# Mutations in a minibinder against UPF0122 protein UB51_13190

The target was UPF0122 protein UB51_13190, from Bacillales.

Target sequence: MSQEDRLEKTNRINQLFDFYEYLLTDKQQMFLKYYFHDDFSLGEIAAEFNISRQAIYEHIKRAEHVLEMYEEKLNLLQKYERRNHELDELRNILQDCDLNQEQKLKITQILDQLQIYE

Starting binder: PSEKLRRAMKNIRKALKEMLERPPDGKEEIFEGFRKWFALQLKYSPEFTNLDEKEARRELEKQIEEFSQ

Computed backbone of the complex, before any changes:
Amino acid sequence: MSQEDRLEKTNRINQLFDFYEYLLTDKQQMFLKYYFHDDFSLGEIAAEFNISRQAIYEHIKRAEHVLEMYEEKLNLLQKYERRNHELDELRNILQDCDLNQEQKLKITQILDQLQIYE
Amino acid sequence: PSEKLRRAMKNIRKALKEMLERPPDGKEEIFEGFRKWFALQLKYSPEFTNLDEKEARRELEKQIEEFSQ
Repeated sequence: MSQEDRLEKTNRINQLFDFYEYLLTDKQQMFLKYYFHDDFSLGEIAAEFNISRQAIYEHIKRAEHVLEMYEEKLNLLQKYERRNHELDELRNILQDCDLNQEQKLKITQILDQLQIYE
Repeated sequence: PSEKLRRAMKNIRKALKEMLERPPDGKEEIFEGFRKWFALQLKYSPEFTNLDEKEARRELEKQIEEFSQ
């Protein structure tokens, strides 16, 4: 797996965590935060909790699976990505519209607000 | 309940069913997680903010009650 692929996976898991963190157990939230947010190694987490490195790895992989299951059933990340893609398409169409700069600014401000989301 | 709420509950029920099919230590933790999560979705998520909050919370409790038996 390339370095780019590893970064893309980490980014995906962090996005899923943002959508579904409260659906994880407290332990799952904690291990994912240490590993993906705070960038601790498996060995560092294992030492902190006095369990084997393999056990931490299994906890993290299970938590990743749970996030992907929630996305499979709830589709919140996919819907967010689709909405942003459609908004980006509107921005591209707006560039080619025969509108004055004040109108383009107003529409762009509305599109910016539609893409802002906690 | 509205059609949008009904579809949302169908997907939430699928997620609940998947999480509860293993023998659950912490079944109540899973339920409380869904309550907290859904409350935040009703306030902030474009997918849910148009729903009536009282009705939506009541529908979630109906799903939880069915799995609590």

All structures and effects on binding were computed predictions, not measurements.

## Trial 1: E18Y+W37M

The complex bearing E18Y+W37M was predicted to be far looser than the starting one. Binder Trp37, on helix 2, had hydrogen-bonded to the backbone of target Phe19 and packed against Tyr20, Leu23, Leu74 and Leu76. Binder Glu18, on helix 1, had rested on target Met69. The variant could not be placed reliably. Methionine lacks the indole's broad face and NH donor, a plausible cause, although the mutations were not separated. The starting binder remained the current lead.

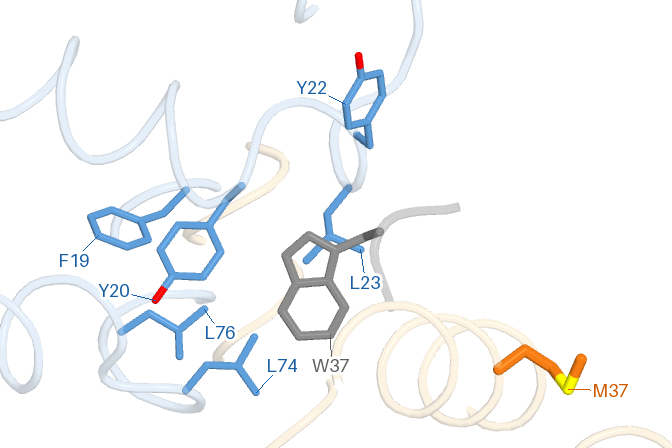
W37M laid onto the earlier pose near target Phe19, Tyr20, Leu23, Leu74 and Leu76, with the old side chain gray, the new one orange and target residues blue. In every panel, a dashed line is a polar contact in that particular model; the text counts only contacts that most of the models share.

## Trial 2: K14D

The predicted effect of K14D on affinity was strongly beneficial. Binder position 14, on helix 1, only grazed target Lys73, whether as lysine or aspartate. With no new packing there, the likeliest explanation was electrostatic: a positive charge near the target lysine had become negative, and charges interact without close contact. The K14D variant became the current lead.

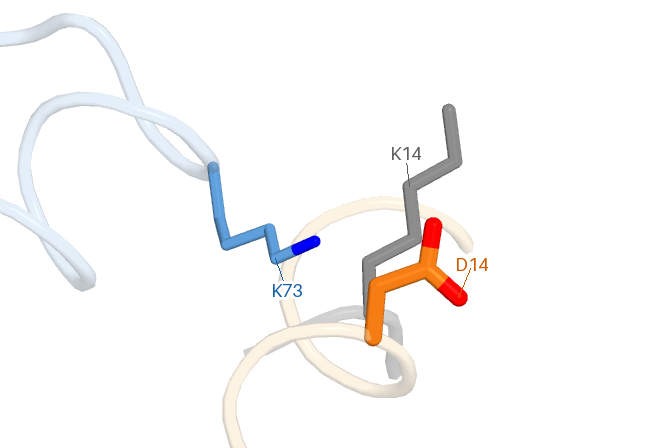
K14D beside target Lys73.

## Trial 3: N11M+E18Q

Next to the current lead, the N11M+E18Q variant was predicted to bind worse. On helix 1, binder Asn11 had skimmed target Lys73 and Leu74, and methionine added only a glancing touch on Lys79. Binder Glu18 had lain against target Met69 and Lys73, whereas glutamine kept only Met69. Losing an acid beside that lysine may have mattered, but Met11 could have shared the blame.

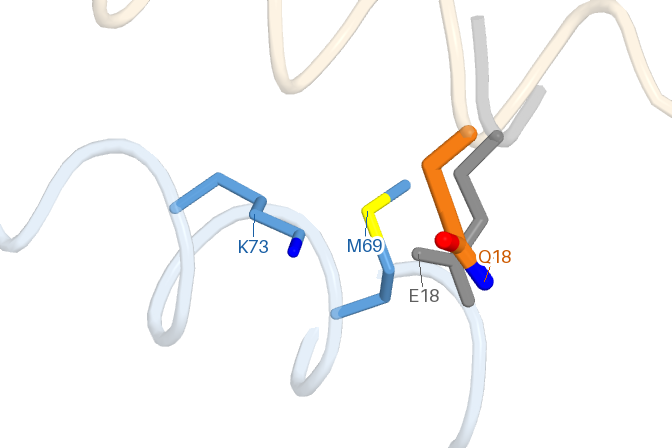
E18Q with target Met69 and Lys73.

## Trial 4: F34Y

For modelled binding, F34Y was very harmful. Binder Phe34, on helix 2, had packed against target Leu23 and Tyr70, and the tyrosine variant had no dependable bound arrangement. Only a hydroxyl had been added, which suggested that this hydrophobic patch lacked either room or a hydrogen-bond partner for it.

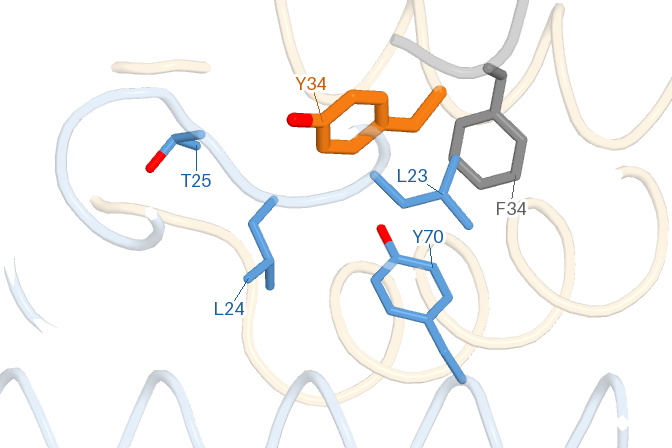
F34Y laid onto the earlier pose, with target Leu23, Leu24, Thr25 and Tyr70.

## Trial 5: E18W+K36L

For the E18W+K36L variant, predicted binding deteriorated sharply. Binder Glu18 had contacted target Met69 and Lys73, while binder Lys36, on helix 2, had leaned on target Tyr22. The variant's position on the target was uncertain. Tryptophan may have been too bulky, or branched leucine a poor substitute for lysine's long chain against the ring.

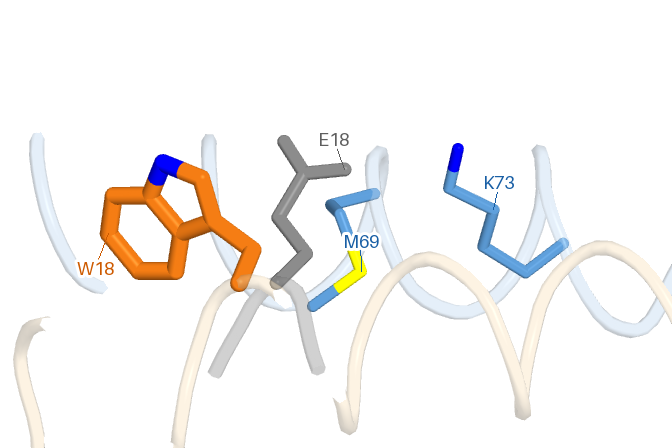
E18W overlaid on the earlier pose, with target Met69 and Lys73.

## Trial 6: F34W+E47M

With F34W+E47M engineered in, the binder was expected to be a much looser partner. Binder Phe34 had sat on target Leu23 and Tyr70. In the loop after helix 2, binder Glu47 had packed against target Leu76 and Lys79, forming a salt bridge with the latter. No convincing complex emerged. Both crowding by the larger ring and removal of the bridging charge could have contributed.

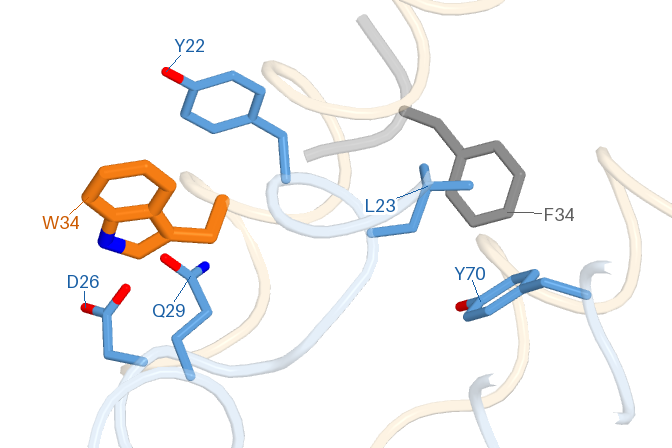
F34W placed on the earlier pose, near target Tyr22, Leu23 and Tyr70.

## Trial 7: F34Q

The complex bearing F34Q was computed to be far looser than that of the current lead. No trustworthy pose replaced the one in which binder Phe34 met target Leu23 and Tyr70. A flexible, polar amide probably could not cover those side chains as a phenyl ring had, and would be costly to remove from water.

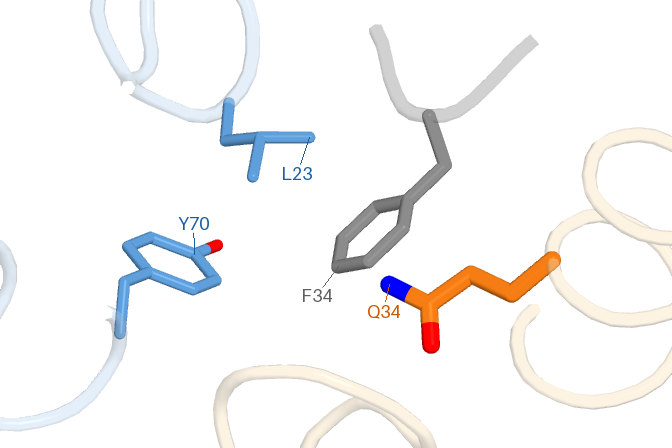
F34Q laid onto the earlier pose, with target Leu23 and Tyr70.

## Trial 8: N11E+E29N

The expected effect of N11E+E29N on affinity was severely detrimental. Binder Glu29, on helix 2, had rested on target Thr25 and hydrogen-bonded to the backbone of Asp26, despite that residue's like charge. Binder Asn11 had only brushed target Lys73 and Leu74. The variant lacked a well-defined placement. Asparagine may have been too short at position 29, although Glu11 could not be ruled out.

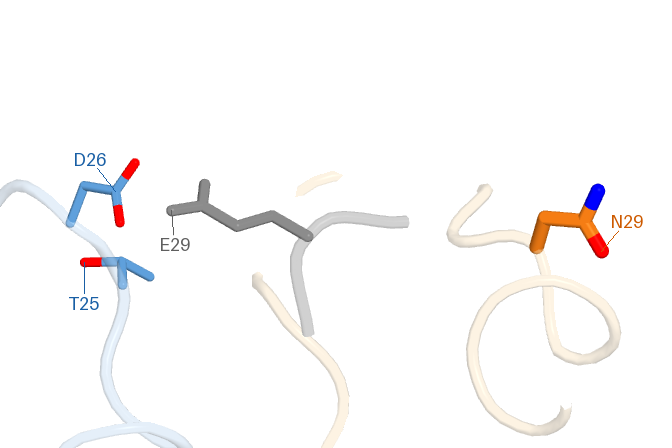
E29N overlaid on the earlier pose, with target Thr25 and Asp26.

## Trial 9: N11R+F34R

Compared with the current lead, the N11R+F34R variant was predicted to bind far worse. Its bound geometry was unresolved. Judging from the earlier contacts, binder Arg34 would have brought a charge onto target Leu23 and Tyr70, and binder Arg11 a like charge near target Lys73. Either could have been unfavorable.

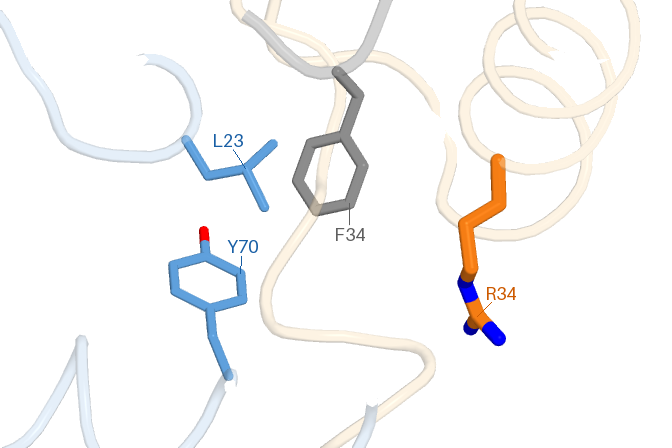
F34R placed on the earlier pose, with target Leu23 and Tyr70.

## Trial 10: P46D

For predicted binding, P46D was very damaging. Binder Pro46, in the loop, had lain against target Arg83. Aspartate might have paired with that arginine, yet no reliable complex resulted. Proline restricts the backbone, so it may have held the loop in a shape that presented the neighboring binder residues Glu47 and Phe48 to the target.

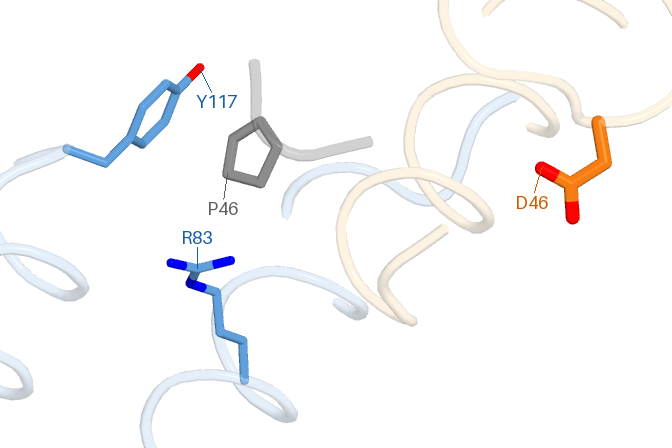
P46D laid onto the earlier pose, with target Arg83 and Tyr117.

## Trial 11: E18F+M19I

For the E18F+M19I variant, predicted binding improved. On helix 1, binder Phe18 kept the contact with target Met69 and exchanged Lys73 for His65. Binder Ile19 retained methionine's contacts with target Val66 and Tyr70 but gave up Met69. A flat ring beside a compact, branched side chain plausibly fitted this largely nonpolar face of the target helix well. Both mutations joined K14D in the current lead.

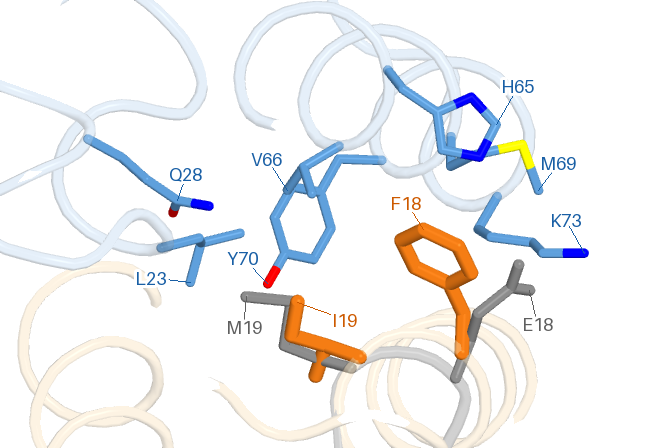
E18F+M19I with target His65, Val66, Met69, Tyr70 and Lys73.

## Trial 12: I19M

With I19M introduced, the binder was modelled as a far looser partner. Binder Ile19 had touched target Val66 and Tyr70, but the restored methionine reached only Tyr70, and the pose shifted. This reversion showed that isoleucine mattered when Phe18 was present, perhaps because its less flexible side chain kept helix 1 seated.

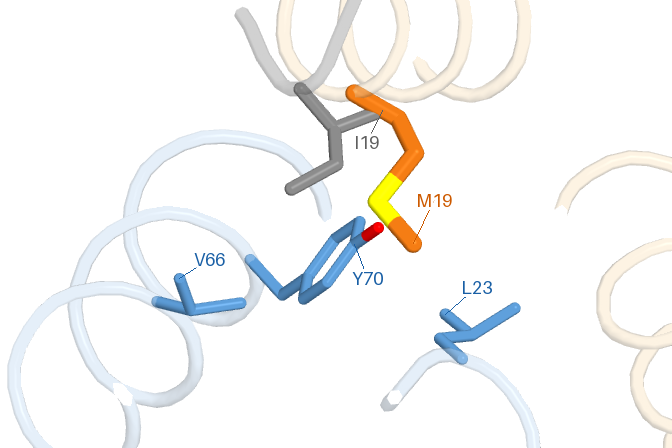
I19M with target Leu23, Val66 and Tyr70.

## Trial 13: R22L+P46I

The complex carrying R22L+P46I was predicted to be much looser than that of the current lead. Binder Arg22, in the loop after helix 1, had only grazed target Arg62, while binder Pro46 had nestled against target Arg83 and Tyr117. The variant could not be positioned with confidence. Loss of proline's rigidity was again a candidate, though the leucine's share was unknown.

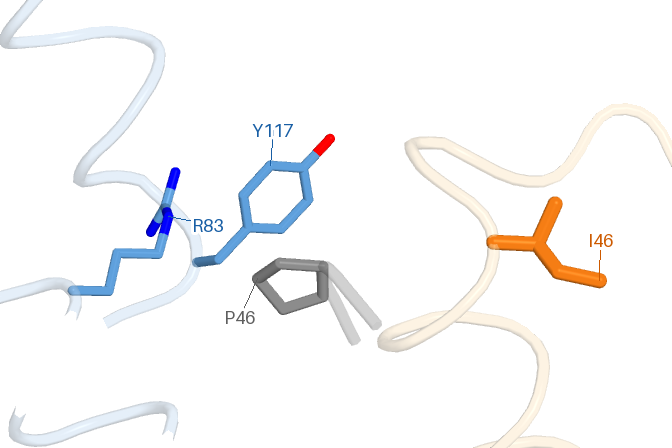
P46I overlaid on the earlier pose, with target Arg83 and Tyr117.

## Trial 14: E29Q+Y44V

Essentially no effect on affinity was expected from E29Q+Y44V. Binder Gln29 stayed against target Thr25, losing both the backbone hydrogen bond to Asp26 and the repulsion from its charge, changes that may have offset each other. Binder position 44, on helix 2, skimmed target Tyr117 as either tyrosine or valine. Elsewhere, binder Phe48 lost contact with target Leu76. The mutations were not carried forward.

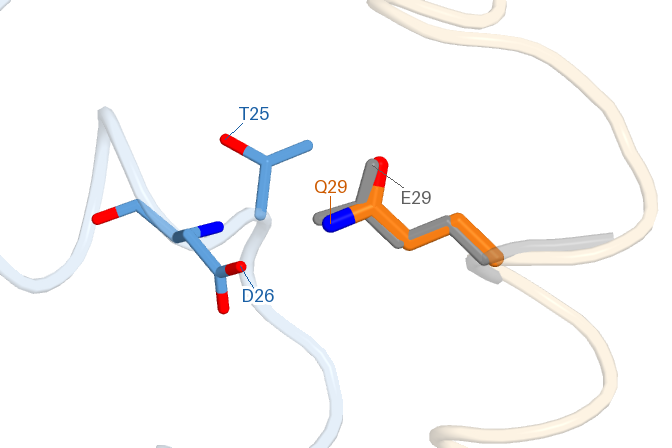
E29Q with target Thr25 and Asp26.

## Trial 15: P46Q

Next to the current lead, the P46Q variant was computed to bind far worse. Binder Gln46 still lay against target Arg83 and even hydrogen-bonded to it, but lost proline's contact with Tyr117. Binder Ile19 also parted from target Val66, and binder Phe48 from target Leu76. These wider losses suggested that proline helped seat the binder beyond its own contacts.

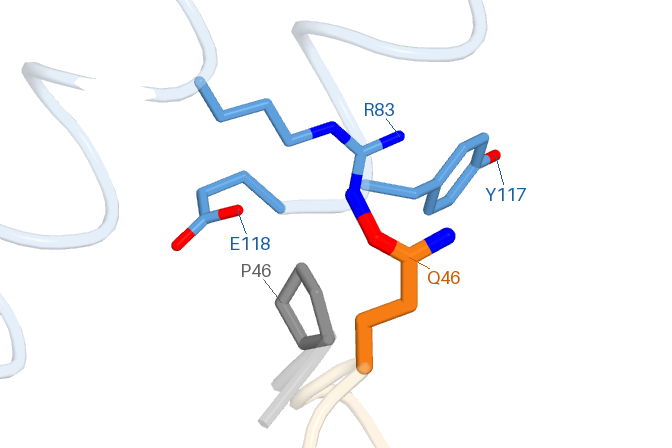
P46Q with target Arg83, Tyr117 and Glu118.

## Trial 16: E29D

For computed binding, E29D was very harmful. Binder Glu29 had reached target Thr25 and the Asp26 backbone, whereas the aspartate variant gave no credible pose. Aspartate kept the charge with one methylene fewer, so it may have retained the repulsion while falling short of the contacts. Together with the tolerated glutamine, this suggested that length mattered more than a negative charge.

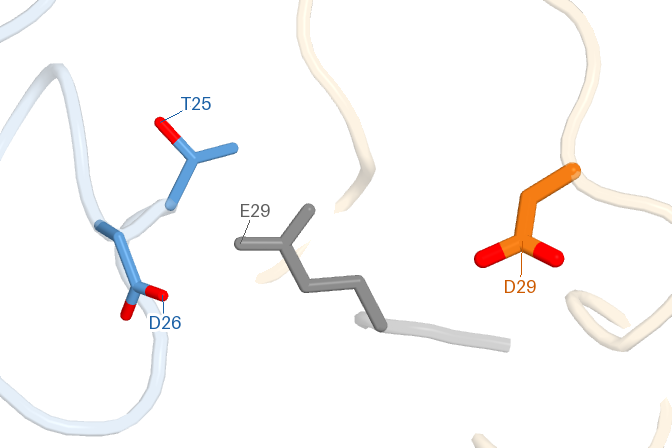
E29D placed on the earlier pose, with target Thr25 and Asp26.

## Trial 17: L40F+Q41G

For the L40F+Q41G variant, modelled binding deteriorated greatly. On helix 2, binder Leu40 had pressed against target Tyr22, and binder Gln41 had lightly touched target Phe19 and Leu76. The new complex was too uncertain to interpret. Phenylalanine may have crowded the tyrosine, or glycine may have destabilized the helix.

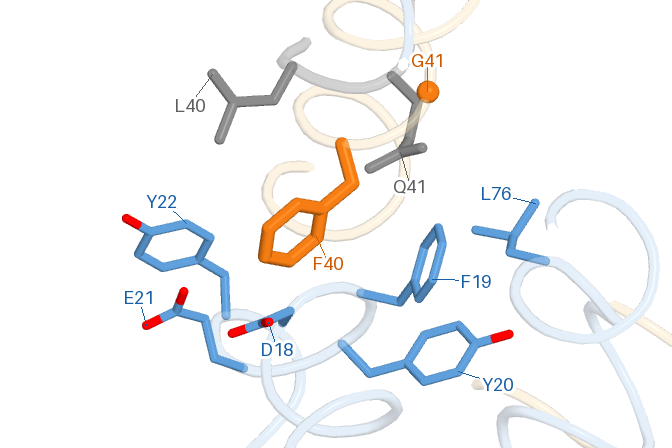
L40F+Q41G laid onto the earlier pose, near target Phe19, Tyr22 and Leu76.

## Trial 18: F34L+T49M

With F34L+T49M built in, the binder was predicted to be a much looser partner. Binder Thr49, in the loop, had made no consistent contact, unlike binder Phe34 on target Leu23 and Tyr70. No reliable placement was found. Suspicion therefore fell on leucine, hydrophobic but smaller and not aromatic, although it was not tested alone.

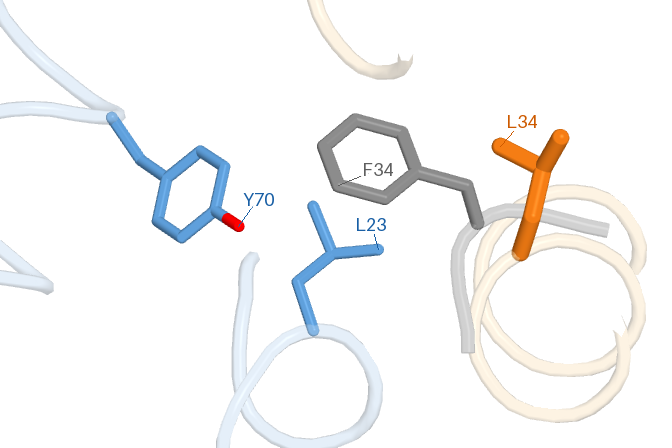
F34L with target Leu23 and Tyr70.

## Trial 19: D14E+I19R

The complex bearing D14E+I19R was predicted to be about as tight as that of the current lead. Binder Glu14 kept the negative charge and packed against target Lys73, which aspartate had only grazed. Binder Arg19 left target Val66, stayed against Tyr70, and hydrogen-bonded to Gln28 and Tyr70. The new contacts may have compensated for the lost packing. Neither mutation was kept.

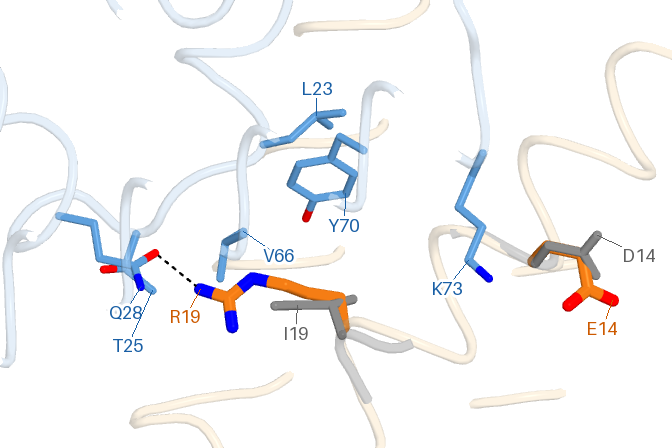
D14E+I19R with target Gln28, Val66, Tyr70 and Lys73.

## The final design and what the target favored

The best design overall came from trial 11 and carried K14D+E18F+M19I. It was predicted to bind far better than the starting binder, with a confidently modelled interface.

Final binder: PSEKLRRAMKNIRDALKFILERPPDGKEEIFEGFRKWFALQLKYSPEFTNLDEKEARRELEKQIEEFSQ

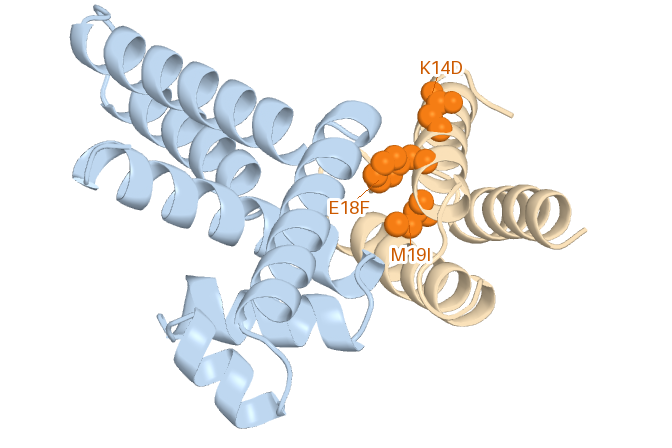
The whole final complex, with the target pale blue, the binder pale orange and the side chains that differ from the start as orange spheres.

The predictions favored a hydrophobic center built from binder helices 1 and 2. On helix 1, Ala15 sat against target Tyr70, Lys73 and Leu74, while binder Phe18 and Ile19 covered target His65, Val66, Met69 and Tyr70. On helix 2, binder Phe34 met target Leu23 and Tyr70, and binder Trp37 combined packing on target leucines with a hydrogen bond to the Phe19 backbone. Binder Lys36 and Leu40 rested on target Tyr22. Support for Lys36, Trp37 and Leu40 came only from paired mutations, and Ala15 was never varied.

Around this center, the predictions favored an acid at binder position 14 near target Lys73, and a side chain of glutamate's length at binder position 29 against target Thr25. In the loop they favored binder Pro46 against target Arg83 and Tyr117, with binder Glu47 bridging to target Lys79 and binder Phe48 touching target Leu76.

They argued against replacing binder Phe34 or Pro46, shortening residue 29, keeping lysine at 14, or pairing Met19 with Phe18. Arginine at 19 was tolerated alongside Glu14, but neither there nor at position 46 did added hydrogen bonds bring a predicted gain in affinity.